# Nanobody interface with a Streptomyces DUF5133 domain-containing protein

Target sequence: MLVPDPKVVRKLLTRYASLRIAQAESETSTTARELEDVSYTLCVMMGTTSIHDAIAKADALLMGERPTDPDGESGLSLAV

Starting nanobody, numbered sequentially along the chain: QVQLVESGGGVVQPGRSLRLSCAASGFNFVPLLMGWYRQAPGKQRELVASIYVADGSTNYADSVKGRFTISRDNSKNTMYLQMNSLKPEDTAVYYCATLAYDLRIREYKAHWGQGTQVTVSS

The two are predicted to dock like this:
């Protein structure tokens, strides 16, 4: 089974998040359609039936597959 | 429970610079994306710049490319917008916004700040 390209996953996640932020300020038919399309794509790519699970898997992929750098760098995003 | 507070706005002459800050406070949340938006009088709110938290990738509106820079302080939940070469058309209320995972309700939620006024005039 192919592992999704992290660059594509990041681009889709960023687009999803941007659309969610825009929709919270003002809903439009364009943002609703684009949000539906990107959500479907994320679900298919991540093998989930809900966008919530798709985002969680996608974010974990981007963070969890980053190996410890032999030169001693191990960067994490903001932690919970 | 997430609160976003913008600061750094003011009145400046064309060609000058301002630096906006967005402090995120609250607990039990994990930001996915943060961004700056602006709304000029009589106009729709528009994206200015955004940053994806995990890897720092940025996106800019064409109207501000080369003049504005978005950044984050990794040691704090603070985002910045450096605005150089300001023009009168940059006059607007600037808002920070985020889509963040809320650990309390286990859901991604969008949050908006209250806004800070930037006025560029002679």
């Amino acid at each position: 089974m192919l592992v999704p390209d992290p660059k594509v996953v990041r681009k889709l996640l960023t687009r999803y998040a941007s659309l969610r932020i825009a929709q919270a300020e003002s809903e439009t038919s364009t943002t609703a359609r684009e949000l539906e399309d990107v959500s479907y794509t994320l679900c298919v790519m991540m093998g989930t039936t809900s966008i919530h699970d798709a985002i969680a898997k996608a974010d974990a992929l981007l963070m969890g597959e980053r190996p410890t750098d032999p030169d001693g760098e191990s960067g994490l995003s903001l932690a919970v | 429970q997430v609160q976003l507070v913008e600061s750094g706005g003011g009145v400046v002459q064309p060609g000058r610079s301002l630096r906006l800050s967005c402090a995120a406070s609250g607990f039990n949340f994990v930001p996915l994306l943060m961004g700056w938006y602006r709304q000029a009088p009589g106009k729709q709110r528009e994206l200015v710049a955004s940053i994806y938290v995990a890897d720092g990738s940025t996106n800019y509106a064409d109207s501000v490319k080369g003049r504005f820079t978005i950044s984050r302080d990794n040691s704090k939940n603070t985002m910045y917008l450096q605005m150089n070469s300001l023009k009168p058309e940059d006059t607007a209320v600037y808002y920070c916004a985020t889509l963040a995972y809320d650990l309390r309700i286990r859901e991604y939620k969008a949050h908006w700040g209250q806004g800070t006024q930037v006025t560029v005039s002679s």

All structures and binding changes described here are computed predictions, not measurements.

## CDR2 and the CDR1–CDR3 face

The first candidate carries D55→E in CDR2, where the binder's aspartate rests against target R10 and forms a salt bridge with it. The predicted verdict is a binder about equivalent to the starting design, which remains the baseline. E55 keeps the salt bridge but loses the close packing, while binder L32 gains contact with target L13. Either acidic side chain seems able to reach the arginine.

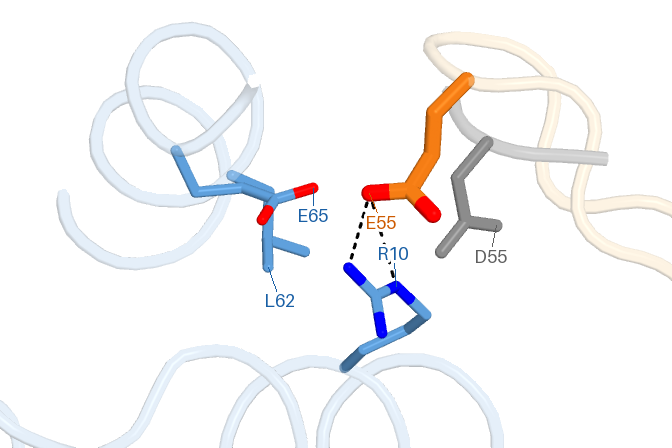
Binder D55→E beside target R10, L62 and E65, with the old side chain in gray, the new one in orange and target residues in blue. Each close-up shows one of several predicted models, with close polar atoms joined by dashes; the text goes by what most predictions agree on, which may be fewer bonds.

The next candidate is D55→P + L99→Y + Y108→L. Binder D55 pairs with target R10. In CDR3, L99 sits among target Y16, A17, R20 and I21, while Y108 lies against target I55 and has a backbone hydrogen bond with target R20. Binding-wise, the variant is predicted to be severely impaired, and it has no reliable placement on the target. Losing the acidic group, burying a hydroxyl at 99 or shrinking residue 108 could each contribute.

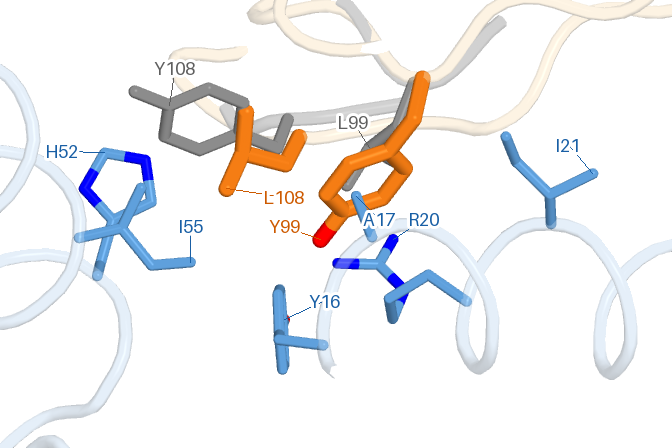
Binder L99→Y + Y108→L laid onto the baseline pose, with target Y16, A17, R20, I21, H52 and I55.

L32→R + T98→Y + R106→S changes residues with only glancing contacts. L32 in CDR1 brushes target A17, I55 and D59, and in CDR3, T98 brushes target I21 and R106 target H52. With these mutations in place, the binder is expected to bind the target worse. Its position in the complex becomes uncertain. A charge or a bulky ring may be awkward beside this largely nonpolar patch, but no single mutation can be blamed.

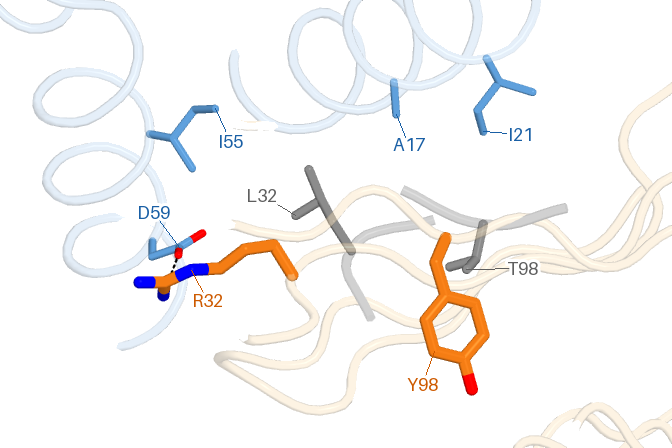
Binder L32→R + T98→Y near target A17, I21, I55 and D59.

D55→W + L99→R + A110→E replaces the binder's partner for target R10, the leucine over target Y16, A17, R20 and I21, and a CDR3 alanine that also meets target I21. The modelled complex binds far less tightly than the baseline. No dependable binding geometry emerges. A likely explanation is that the salt bridge disappears just as charged groups arrive around target I21, where they would be costly to bury.

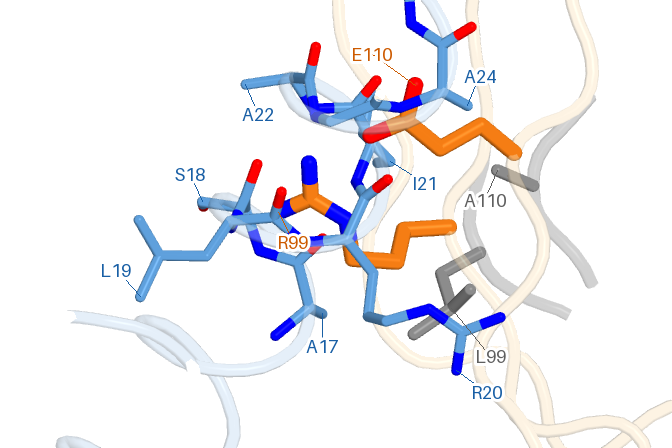
Binder L99→R + A110→E laid onto the baseline pose, along target residues A17 to E25.

In A54→G + D55→E + L99→F, the outgoing CDR2 alanine grazes target M63, D55 pairs with target R10, and L99 covers target Y16, A17, R20 and I21. Set against the baseline, the variant has superior predicted binding, and all three mutations are carried forward.

F99 keeps the leucine's contacts and also reaches target I55. E55 packs and pairs with target R10, and binder L32 now meets target L13 and D59. The phenyl ring plausibly spans two helical segments of the target. D55→E alone makes little difference, but this candidate cannot separate the ring's contribution from the glycine's.

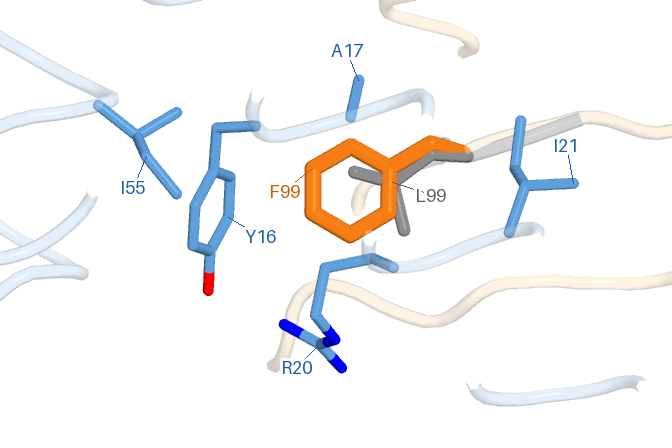
Binder L99→F among target Y16, A17, R20, I21 and I55.

F29→S + F99→L + A100→P exchanges that ring, which spans target Y16, A17, R20, I21 and I55, along with a CDR1 and a CDR3 residue that have no lasting target contact. The predicted verdict is a greatly impaired binder. The variant cannot be placed with confidence. The smaller residue at 99 may matter, as may a proline constraining CDR3 or the loss of internal support from F29.

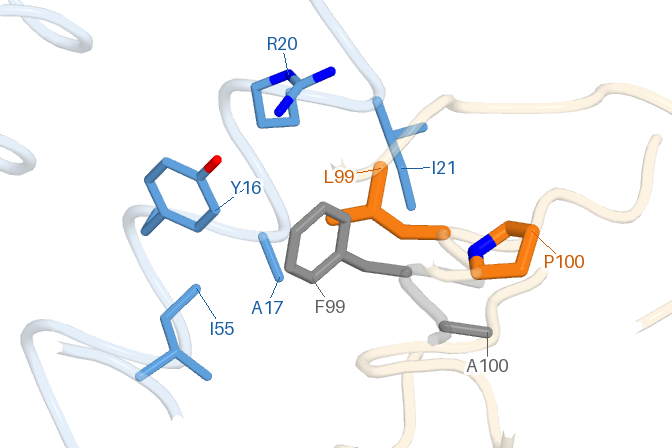
Binder F99→L + A100→P with target Y16, A17, R20, I21 and I55.

## In and around the contact loops

M34→L alters a CDR1 residue that makes no consistent contact with the target. In predicted binding, the variant is improved, and it becomes the baseline. L34 also stays clear of the target, but binder Y52 gains contact with target T14. The effect is presumably indirect: a branched, less flexible side chain may adjust the packing beneath the binding loops.

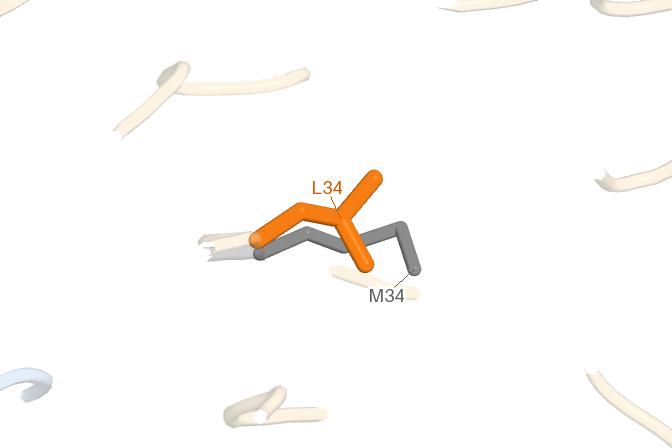
Binder M34→L, with no target residue close enough to be drawn.

V53→D puts a charge on CDR2 in place of a valine with no regular target partner. With it in place, the binder is expected to bind about the same, and the baseline keeps V53. The aspartate finds no partner either, and probably remains exposed to water.

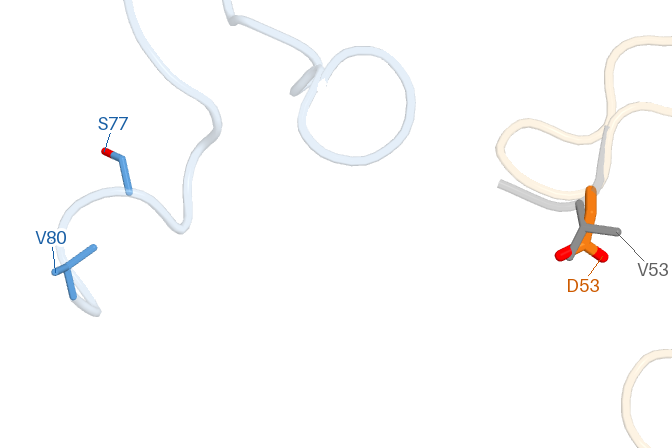
Binder V53→D near target S77 and V80.

V30→I + F99→L + Y101→L involves CDR1 and CDR3. Binder V30 skims target L78, F99 spans the patch from target Y16 across to I55, and Y101 leans on target H52. Compared with the baseline, computed binding is far inferior. The binder shifts on the target, L99 falls short of target I55, and neither I30 nor L101 holds a contact. Framework W112 also loses target A24. Trading both aromatic rings for leucines likely removes surface that seats CDR3.

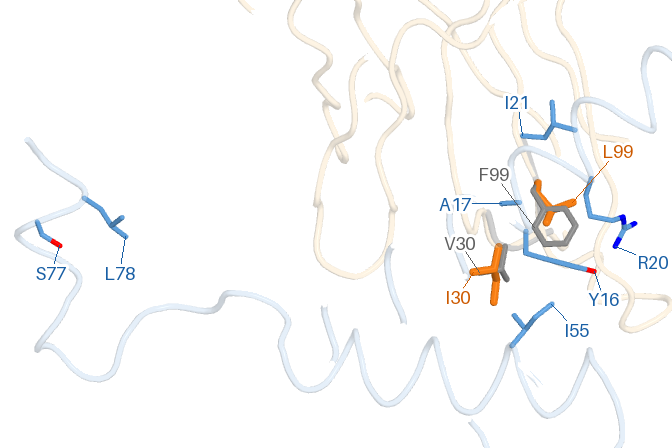
Binder F99→L + V30→I with target Y16, A17, R20, I21, I55, S77 and L78.

G56→D adds a side chain at a CDR2 glycine that does not consistently touch the target. The resulting complex is predicted to bind more tightly than the baseline, so D56 is kept. The aspartate only grazes target R66, in a loop. Attraction between the opposite charges is a reasonable guess, but no salt bridge appears, and so light a contact does not fully explain the gain.

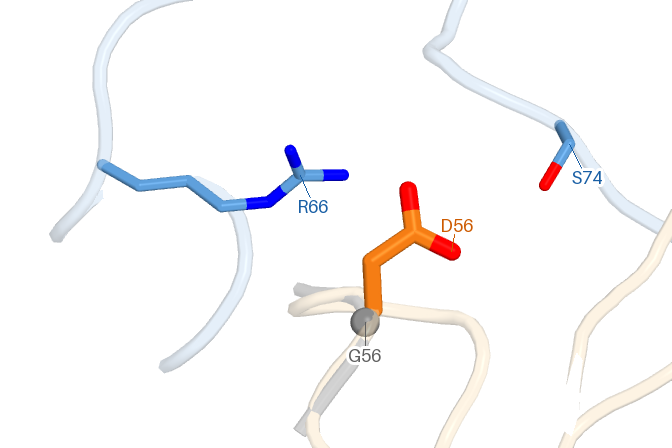
Binder G56→D near target R66 and S74, with the previous binder laid onto the new pose.

L34→M + E55→D + F99→L restores three starting residues. Binder L34 is off the interface, E55 lies against target R10 and L62 and pairs with the arginine, and F99 covers target Y16, A17, R20, I21 and I55. The computed verdict is an impaired binder.

D55 retains only the salt bridge, L99 misses target I55, and the binder moves. Binder L32 picks up target I55 and Y101 hydrogen-bonds to target H52, but binder L33, A97 and W112 lose target S18, I21 and A24, respectively. The new contacts apparently do not make up for the lost packing.

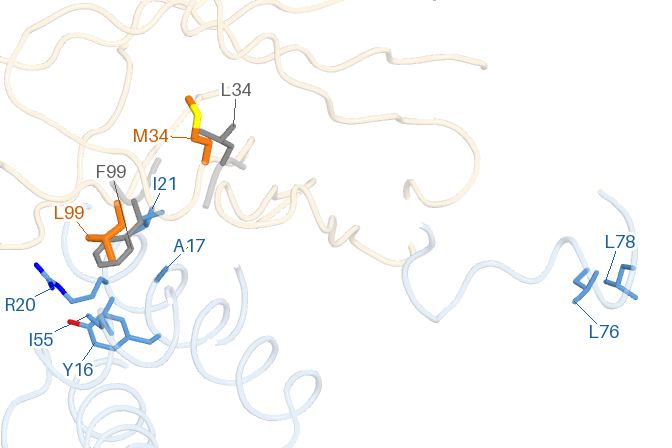
Binder F99→L + L34→M with target Y16, A17, R20, I21, I55, L76 and L78.

N28→F replaces a CDR1 asparagine that lightly touches V80, the target's last residue. Modelled binding is essentially unchanged, and N28 stays in the baseline. The phenylalanine makes no persistent contact, perhaps because the target's tail offers no firm surface for a ring.

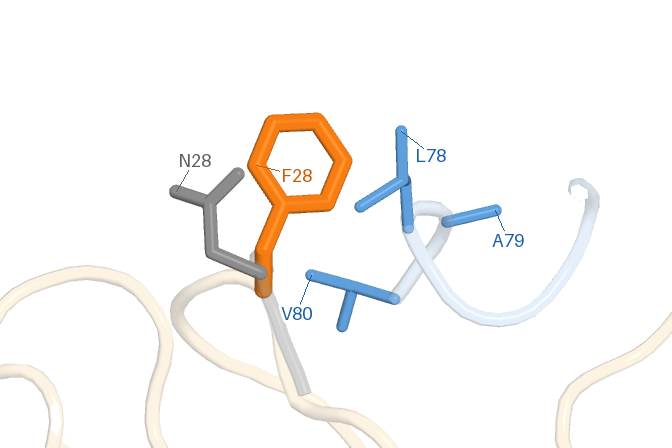
Binder N28→F beside target L78, A79 and V80.

## The target's helices and the adjoining loop

F99→M puts a flexible chain in place of the binder ring that touches target Y16, A17, R20, I21 and I55. With methionine there, the binder is predicted to bind much worse. M99 keeps every partner except target I55. Hydrophobic character alone therefore seems insufficient, and the breadth and rigidity of the ring probably matter.

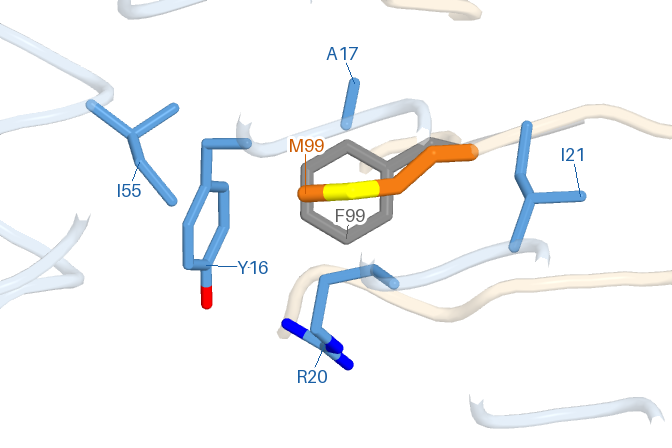
Binder F99→M among target Y16, A17, R20, I21 and I55.

Y52→H changes the CDR2 tyrosine that rests on target L13, T14 and L62 and hydrogen-bonds to target D59. The modelled complex binds much less tightly than the baseline. The binder's new histidine retains only target L13, and binder F99 loses target I55. Histidine is shorter and has a more polar ring, so it likely cannot both cover the leucines and reach the aspartate.

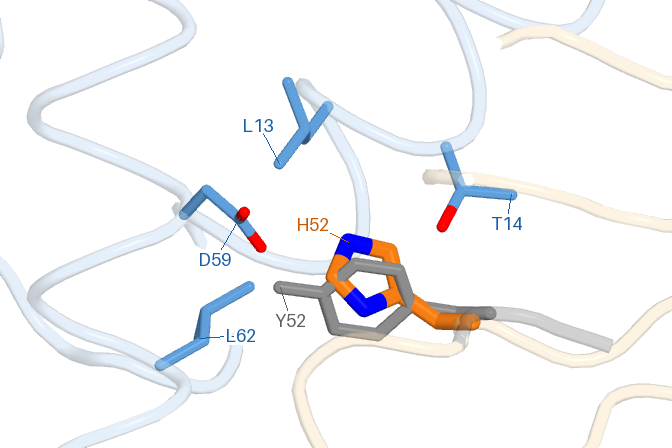
Binder Y52→H with target L13, T14, D59 and L62.

F99→L now comes alone, again replacing the ring over target Y16, A17, R20, I21 and I55. Set against the baseline, its predicted binding is far inferior. L99 does not reach target I55, binder A97 loses target I21, and binder Y101 and Y108 both lose target H52, which binder E107 meets instead. This isolates the value of phenylalanine in this baseline and suggests that the ring also helps position the rest of CDR3.

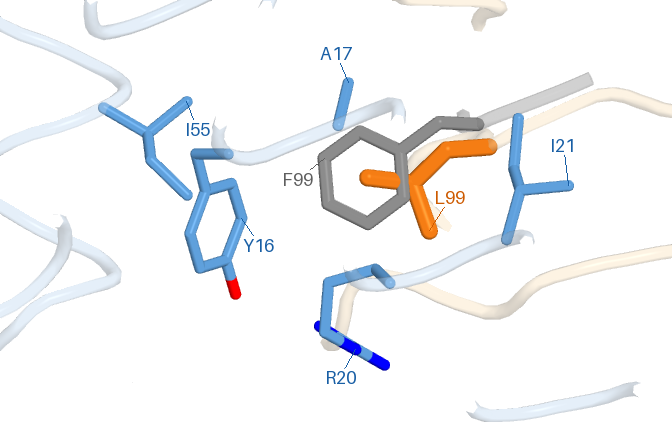
Binder F99→L among target Y16, A17, R20, I21 and I55.

G54→L adds a side chain to the CDR2 glycine whose backbone hydrogen-bonds to target R66. The predicted verdict is a strongly impaired binder. L54 lies against target L62, M63 and R66, but the hydrogen bond is gone. Binder Y52 gains target R10, and binder R106 gains a backbone hydrogen bond with target H52. Meanwhile binder Y52, E55 and F99 lose target T14, L62 and I55, respectively. The added bulk seems to make its own contacts at the expense of more useful ones.

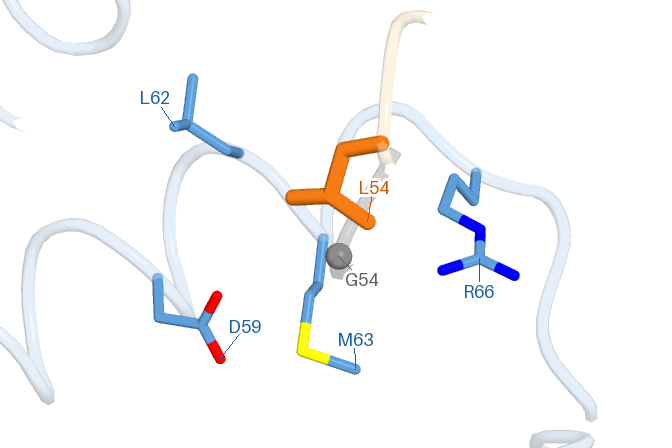
Binder G54→L beside target D59, L62, M63 and R66.

## The whole interface

The best design carries M34→L + A54→G + D55→E + G56→D + L99→F. Its interface is confidently modelled, and it is predicted to bind far better than the starting nanobody.

Final sequence: QVQLVESGGGVVQPGRSLRLSCAASGFNFVPLLLGWYRQAPGKQRELVASIYVGEDSTNYADSVKGRFTISRDNSKNTMYLQMNSLKPEDTAVYYCATFAYDLRIREYKAHWGQGTQVTVSS

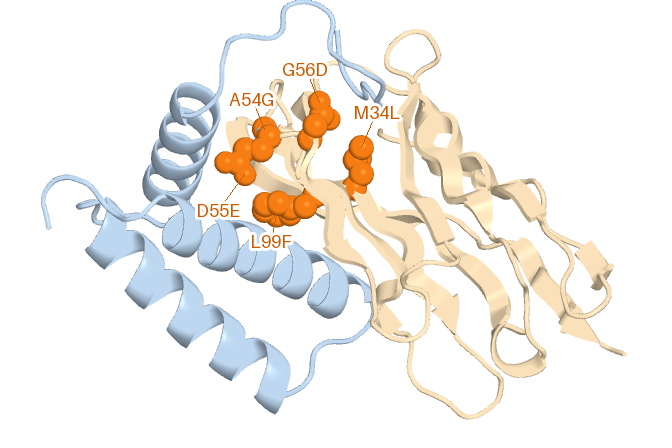
The whole final complex, with the target in pale blue, the binder in pale orange and side chains that differ from the start as orange spheres.

The predictions favor phenylalanine at binder position 99, covering target Y16, A17, R20 and I21 while reaching target I55. Around it, binder Y37, A97, A110 and W112 enclose target I21, binder Y101 and Y108 meet target H52, and framework R45 pairs with target E25. None of these supporting residues is tested on its own.

In CDR2, the predictions favor tyrosine at 52 for packing and for its hydrogen bond to target D59, glycine at 54, an acidic residue at 55 facing target R10, and aspartate at 56 near target R66. Away from the contact surface, leucine is preferred to methionine at binder position 34.

The clearest binder substitutions to avoid are leucine or methionine at 99, histidine at 52 and the bulk of leucine at 54. Loop prolines, tyrosine at 99 and charges beside target I21 are also disfavored in the predictions, though they appear only in combination with other mutations.